Target, the Fe-S protein assembly co-chaperone HscB from Rickettsiales: MNYFKLLELEQKYDIAPSLLEQQYLNKQLTYHPDKAESEPMRGKYLEISMQLNDAYKILKDDYMRAEYMLKLSGQKFDDDTLKNKLSNSEIEEIIDEYELIDEIDQLPKLKEIQLAKNSDKLKLTKELTDCFSNNETAKALDLTVRLKYLTNLVRNIKLKIKHADSRDQ

Starting minibinder, 67 residues: SRLYEILRKYMSQEELQDMAVDVLNAPGRSIISFLRSPARAAVLAAGDDDEDLLEFLADDDDDFDDD

Backbone model:
């Protein structure tokens, strides 16, 4: 039920990626269906193995981990919450950034912006670490909305770069 | 910004908020076309014949994404 408990990890935002992977692989070895001593136990091990996959997927990603930790604290993170958190200046910023990315045709410039946005994401995850460790849930919510936006923006830049490379081939 | 100012002029506050949430939910590669198409529809519904505006809001990004 709690993914941190399932993986025997401390419940915190800044998890070492190697520790997360190590715990995931060790748990998958322990609960591999072939190690079950009976058919009912094999069914249980299959359920646990699927839950381990979900836990790893959620905790591995910086945005999904933040959203999950907010949900663990009892915070809703739905479309109504997002709508209430977006000011007019933030809506303008979102629209302006997408317009800018859409207008850029030069591959080196797209890659430069991608690096800058990934750096912004890294700074944001460091702030989230502090917020979660200090139980500042309201601030963590605001930062997670921002992280959702940056994650989407970086994905769009990456796709635009990928399409430009395919056309050159 | 030009696109935001156009959207503010022809769309309600609620429509802008709904579009921003849709952008945050990552509806796909054609985010700009996602914004331009409803804006263009709102300009046409208002009866505005500004050719430069309608051309600025014209969207071919979906055709590029299919190629």
């Amino acid at each position: 039920m709690n993914y941190f408990k399932l993986l025997e990890l401390e419940q915190k935002y800044d998890i070492a990626p190697s520790l997360l992977e190590q715990q995931y692989l060790n748990k998958q070895l322990t609960y591999h269906p072939d190690k079950a001593e009976s058919e009912p136990m094999r069914g249980k091990y299959l359920e646990i193995s699927m839950q381990l996959n979900d836990a790893y997927k959620i905790l591995k990603d910086d945005y999904m981990r933040a959203e999950y930790m907010l949900k663990l604290s009892g915070q809703k993170f739905d479309d109504d919450t997002l709508k209430n958190k977006l000011s007019n200046s933030e809506i303008e910023e979102i629209i302006d950034e997408y317009e800018l990315i859409d207008e850029i045709d030069q591959l080196p410039k797209l890659k430069e912006i991608q690096l800058a946005k990934n750096s912004d994401k890294l700074k944001l995850t460091k702030e989230l670490t502090d917020c979660f460790s200090n139980n500042e849930t309201a601030k963590a919510l605001d930062l997670t909305v921002r992280l959702k936006y940056l994650t989407n923006l970086v994905r769009n830049i990456k796709l635009k770069i990928k399409h430009a490379d395919s056309r050159d081939q | 910004s030009r696109l935001y100012e156009i959207l503010r002029k022809y769309m309600s506050q609620e429509e802008l908020q709904d579009m921003a949430v849709d952008v945050l939910n990552a509806p796909g590669r054609s985010i700009i076309s996602f914004l331009r198409s409803p804006a263009r529809a709102a300009v046409l519904a208002a009866g505005d014949d500004d050719e430069d505006l309608l051309e600025f809001l014209a969207d071919d990004d979906d055709d590029f994404d299919d190629d």

The site is mostly helical and spans target residues D79 to D102 and K148 to R167. The binder's first three helices cover the target's nonpolar I91, I94, I95 and Y98, with charged residues such as K83 and E99 alongside. All structures and changes in binding are computational predictions, unconfirmed by measurement. Substitutions are in the binder, the residues they contact are the target's, and each candidate is built on and compared with the incumbent, the best design so far.

The first candidate, R2Q/R8E, replaces arginines that only graze the target's E99 and N88. It probably leaves the design binding just as tightly. Q2 still grazes E99 and E8 has no steady partner, suggesting that both positions are peripheral. The starting design stays.

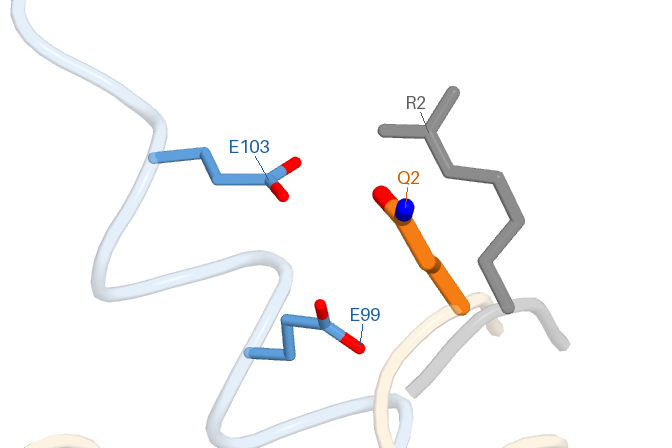
R2Q near target E99 and E103, with the old side chain in gray, the new in orange and target residues in blue. In every panel, a dashed line is a polar contact in that particular model; the text counts only contacts that most of the models share.

I31T/L35I alters helix 3, where I31 rests against Y98 and L35 hardly reaches I95. Predicted binding improves, and this becomes the incumbent. T31 keeps Y98 and adds hydrogen bonds to N152 and N156, while I35 settles against I95. A hydroxyl near the amides and a closer nonpolar fit could each help, but their effects are not separated.

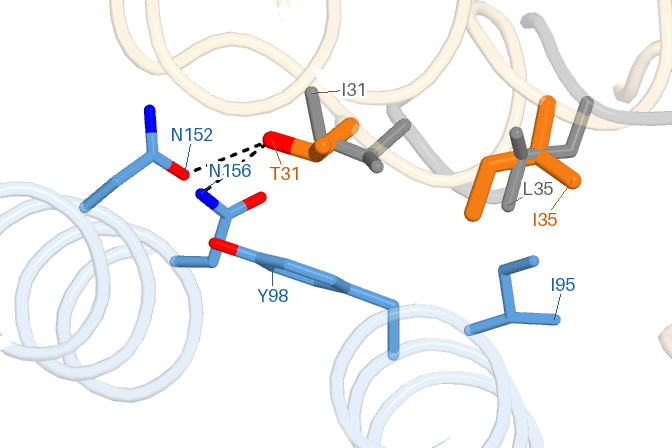
I31T/L35I with target I95, Y98, N152 and N156.

P27N/G28F changes the loop before helix 3, where P27 makes a backbone hydrogen bond to R155 and G28 lies at the edge of R155 and L159. Per the model, it probably lowers affinity. The backbone bond disappears and F28 only brushes N156 and L159. The loop may need glycine's flexibility.

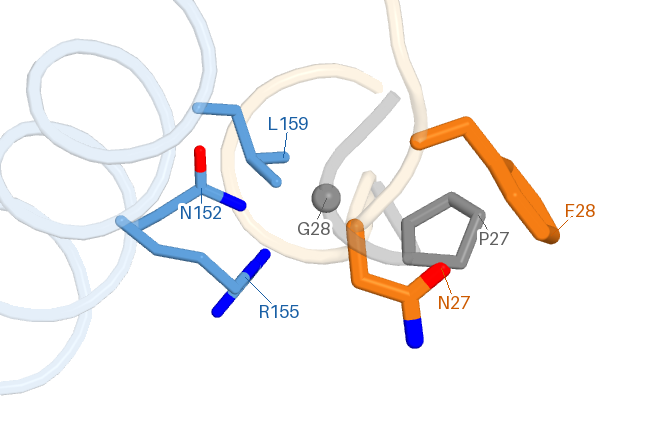
P27N/G28F with target N152, R155 and L159.

In E14D/L16A/S30Q/I35V, E14 starts with a salt bridge to K83, I35 lies against I95, and L16 and S30 skim I91 and N156. Computed affinity moves downward. D14 and V35 keep their partners, A16 still skims I91 and Q30 has no stable contact, so the contacts offer no clear explanation.

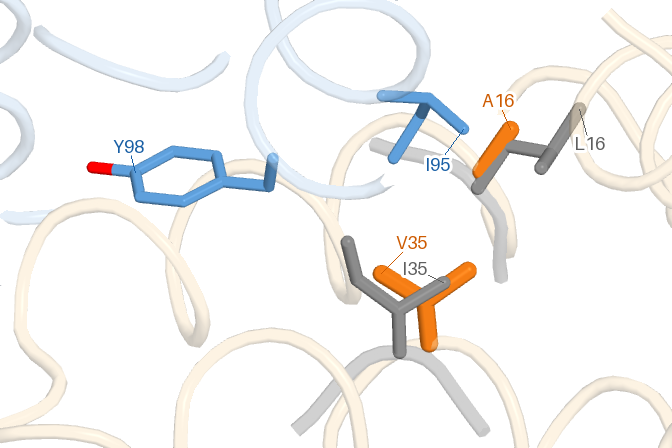
L16A and I35V with target I95 and Y98.

R2K/L24V changes the arginine near E99 and a helix 2 leucine set against L86, K148 and Y149. It is predicted to leave the interaction about as strong, and is not kept. V24 loses L86 but retains the other two and gains a backbone hydrogen bond to N152, which may compensate.

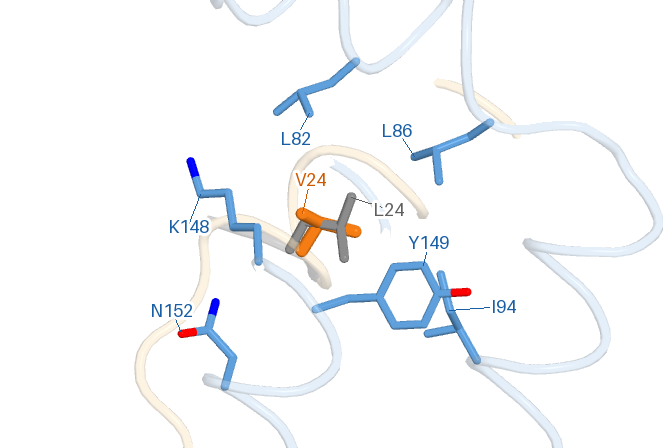
L24V with target L82, L86, I94, K148, Y149 and N152.

Y4S/D18S removes a ring lying on E92 and I95 and a carboxylate paired with K83. Predicted binding holds, and the incumbent stays. S4 makes only glancing contacts, while S18 hydrogen-bonds to K83. New links elsewhere, including a salt bridge from binder R8 to target E92, may offset the losses.

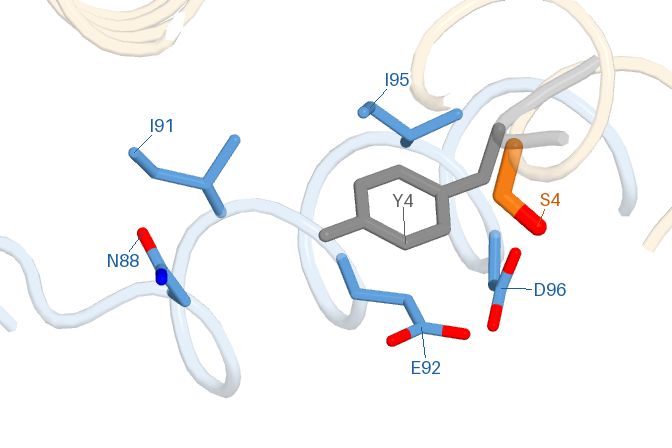
Y4S with target N88, I91, E92, I95 and D96.

P27S/I32A/D62N/D67A replaces the proline bonded to R155, the helix 3 isoleucine lying against Y98 and D102, and two tail aspartates without steady partners. It probably leaves the design binding far less tightly. No reliable bound arrangement emerges, so new contacts cannot be read. Lost bulk at position 32 is one possible cause.

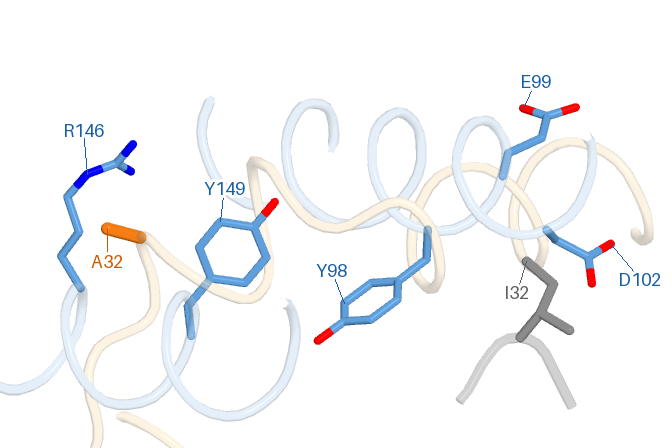
I32A, laid onto the earlier design's pose, with target Y98, E99, D102, R146 and Y149.

In L7A/P27N/S30N/D60T, L7 rests on I95, P27 bonds to R155, S30 skims N156 and D60 has no steady partner. The prediction is for better binding, and all four are carried forward. A7 largely withdraws from I95, N27 keeps the backbone bond to R155, and N30 and T60 make no lasting contact. Binder L24 and G28 gain backbone hydrogen bonds to target N152 and N156, while A26 and T31 lose their respective bonds to them. The loop may sit better, though no single substitution can be credited. P27N's presence here points to G28F as the likelier earlier liability.

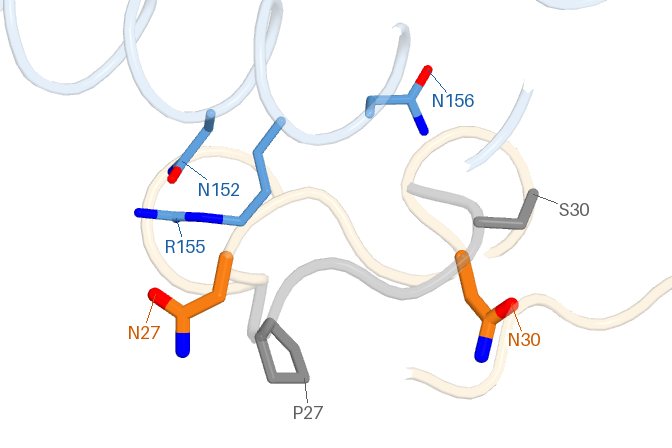
P27N and S30N with target N152, R155 and N156.

L16V/D62E changes a leucine at the fringe of I91 and an aspartate that now forms a salt bridge with R167. Per the model, it probably does not alter affinity, and it is set aside. V16 fits against I91, while E62 loses the bridge and only brushes H163. Either the effects cancel or both are small.

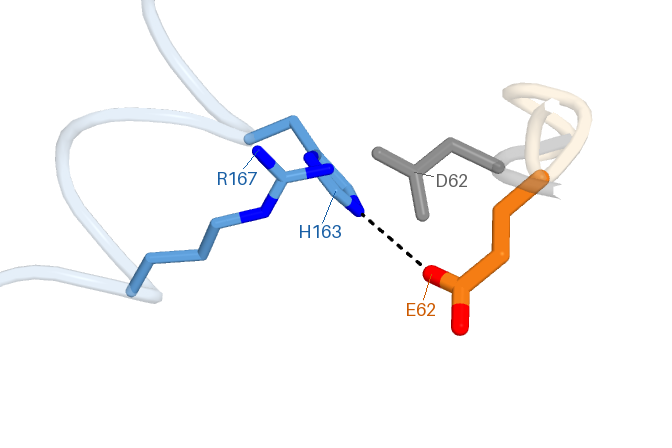
D62E with target H163 and R167.

N27H/F64L replaces the asparagine bonded to R155 and a tail ring resting on L159 and H163. Computed affinity barely moves, so the incumbent stands. H27 preserves the bond, presumably because it runs through the backbone. L64 has no steady contact, suggesting that the ring contributes little.

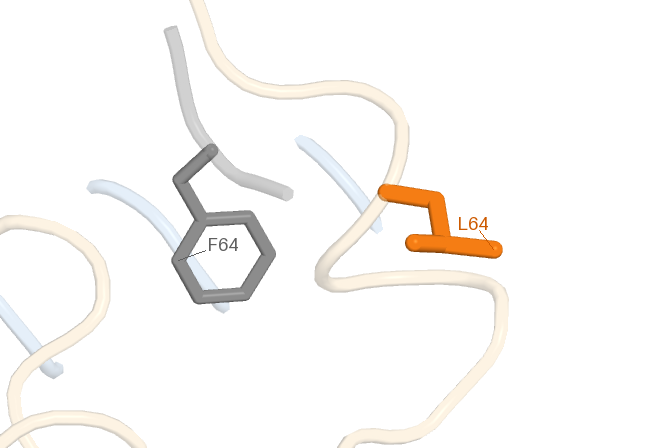
F64L, with the old binder laid onto the new pose and no target residue close enough to draw.

N27P/G28Y/I32A/F64Y alters the loop residues whose backbones bond to R155 and N156, the isoleucine on Y98 and D102, and the ring on L159 and H163. It is predicted to weaken the interaction greatly. P27 and Y64 disengage, Y28 keeps the N156 bond and leans on R155, and A32 retains only D102. Losing Y98 and placing a ring in the loop are both plausible causes.

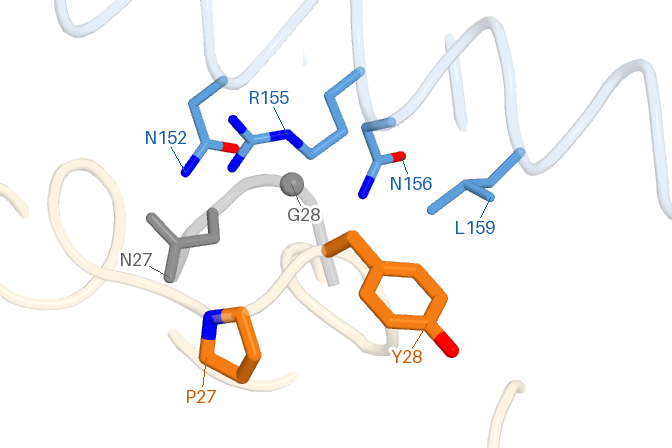
N27P and G28Y with target N152, R155, N156 and L159.

I32A/I35V shortens two helix 3 side chains, the first against Y98 and D102 and the second against I95. Predicted binding worsens sharply. V35 still meets I95, but A32 has no steady contact, and binder R36 loses its salt bridge to target D102. The recurrence of I32A in large losses suggests that its bulk seats this helix, although I35V may contribute.

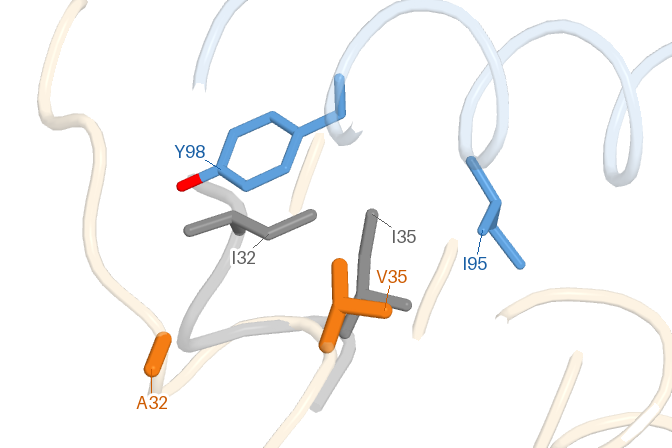
I32A/I35V, with the old binder laid onto the new pose, beside target I95 and Y98.

L16A/Q17R/V21A/L24V reworks helix 2. L16 skims I91, Q17 lies on K83, V21 covers D79, L82 and K83, and L24 meets L86, K148, Y149 and N152. The candidate probably binds far less tightly. R17 gains hydrogen bonds to the K83 and L86 backbone, A21 keeps only K83, and V24 trades L86 and N152 for L82. Since L24V was tolerated earlier, thinner packing at 21 or a positive charge beside the target's K83 is more suspect.

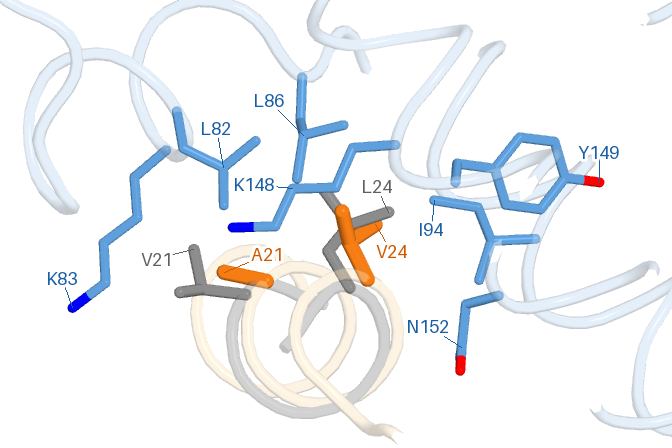
V21A and L24V with target L82, K83, L86, I94, K148, Y149 and N152.

N27Q/F64S again changes the residue bonded to R155 and the ring on L159 and H163. Predicted binding is essentially unchanged, and the incumbent remains. Q27 keeps the backbone bond and S64 disengages, reinforcing the inference that neither side chain is critical.

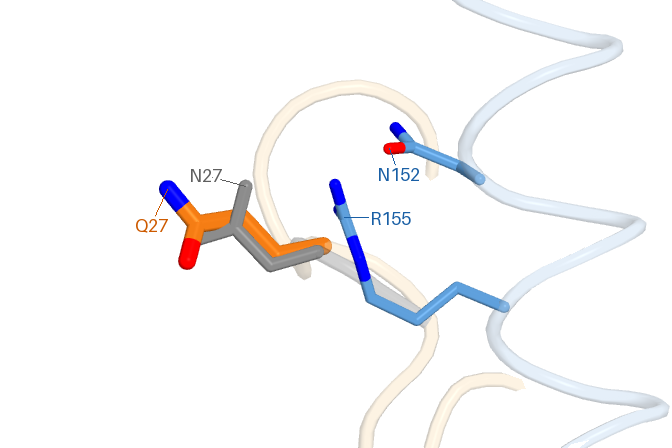
N27Q with target N152 and R155.

A20I/A39V enlarges a helix 2 alanine touching I91 and a helix 3 alanine with no steady partner. Per the model, it probably boosts affinity, and both substitutions enter the incumbent. I20 reaches L86, I91, I94 and I95, taking over contacts from binder M19, V23 and L24, while V39 stays off the target. Better filling of this hydrophobic patch is the likely reason, though A20I is not tested alone.

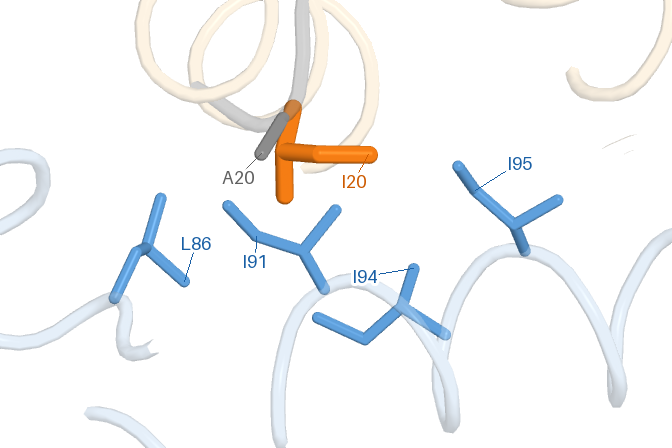
A20I with target L86, I91, I94 and I95.

Y4F/L16A trims the tyrosine on E92 and I95 and the leucine now resting on I91. Computed affinity stays level, and the pair is not adopted. F4 and A16 keep these partners, though binder Q13 loses its hydrogen bond to target N88. The hydroxyl and the longer side chain both appear dispensable.

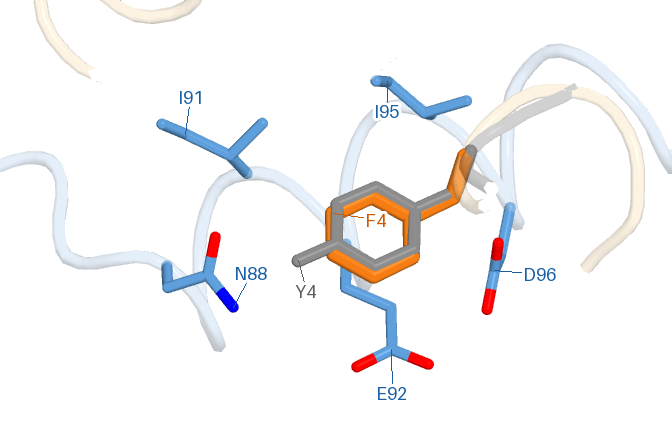
Y4F with target N88, I91, E92, I95 and D96.

In A7F/Q13P/D18E/I32V, A7 lies at the edge of I95, Q13 hydrogen-bonds to N88, D18 pairs with K83, and I32 meets Y98 and D102. The interaction is predicted to become much weaker. F7 gains I95 and E18 keeps its bridge, but P13 loses its bond, V32 loses Y98, and binder E14 no longer pairs with target K83. Proline may disturb helix 2, and shortening position 32 again accompanies a large loss.

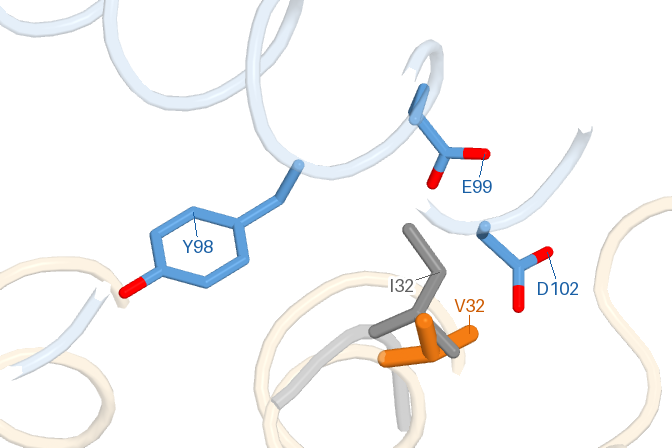
I32V with target Y98, E99 and D102.

The best design overall carries L7A/A20I/P27N/S30N/I31T/L35I/A39V/D60T. It is predicted to bind far better than the start, with a confidently modelled interface.

Final sequence: SRLYEIARKYMSQEELQDMIVDVLNANGRNTISFIRSPVRAAVLAAGDDDEDLLEFLADTDDDFDDD

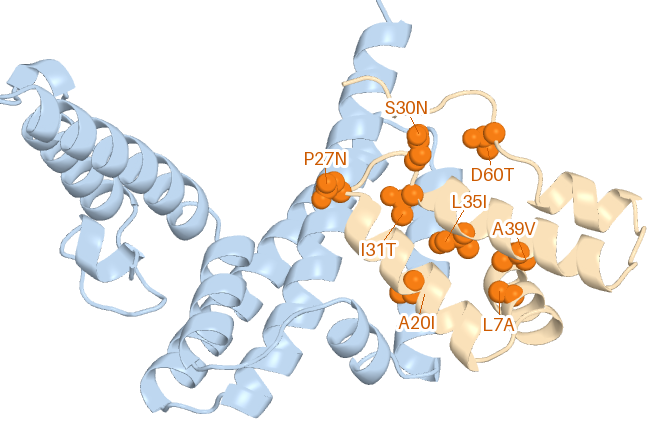
The final complex, with the target in pale blue, the binder in pale orange and side chains that differ from the start as orange spheres.

The predictions favor branched nonpolar side chains at the centre of this site: binder I20 on target L86, I91, I94 and I95, I32 on Y98 and D102, and I35 on I95 and Y98. Binder V21 and L24 extend the packing to target L82 and Y149, and the smaller T31 suits the edge of Y98. Around this core, the favored design offers acidic or hydrogen-bonding groups to target K83, binder R36 to target D102, and a glycine-containing loop to the target's N152, R155 and N156. Binder positions 2, 4, 16 and 64 appear tolerant, and 27 accepts asparagine, histidine or glutamine.

The clearest change to avoid is shortening I32, since every candidate that does so is predicted to bind far worse. Aromatics at 28, valine at 35, proline at 13 and Q17R with V21A also appear only in predicted losses, although none is tested in isolation.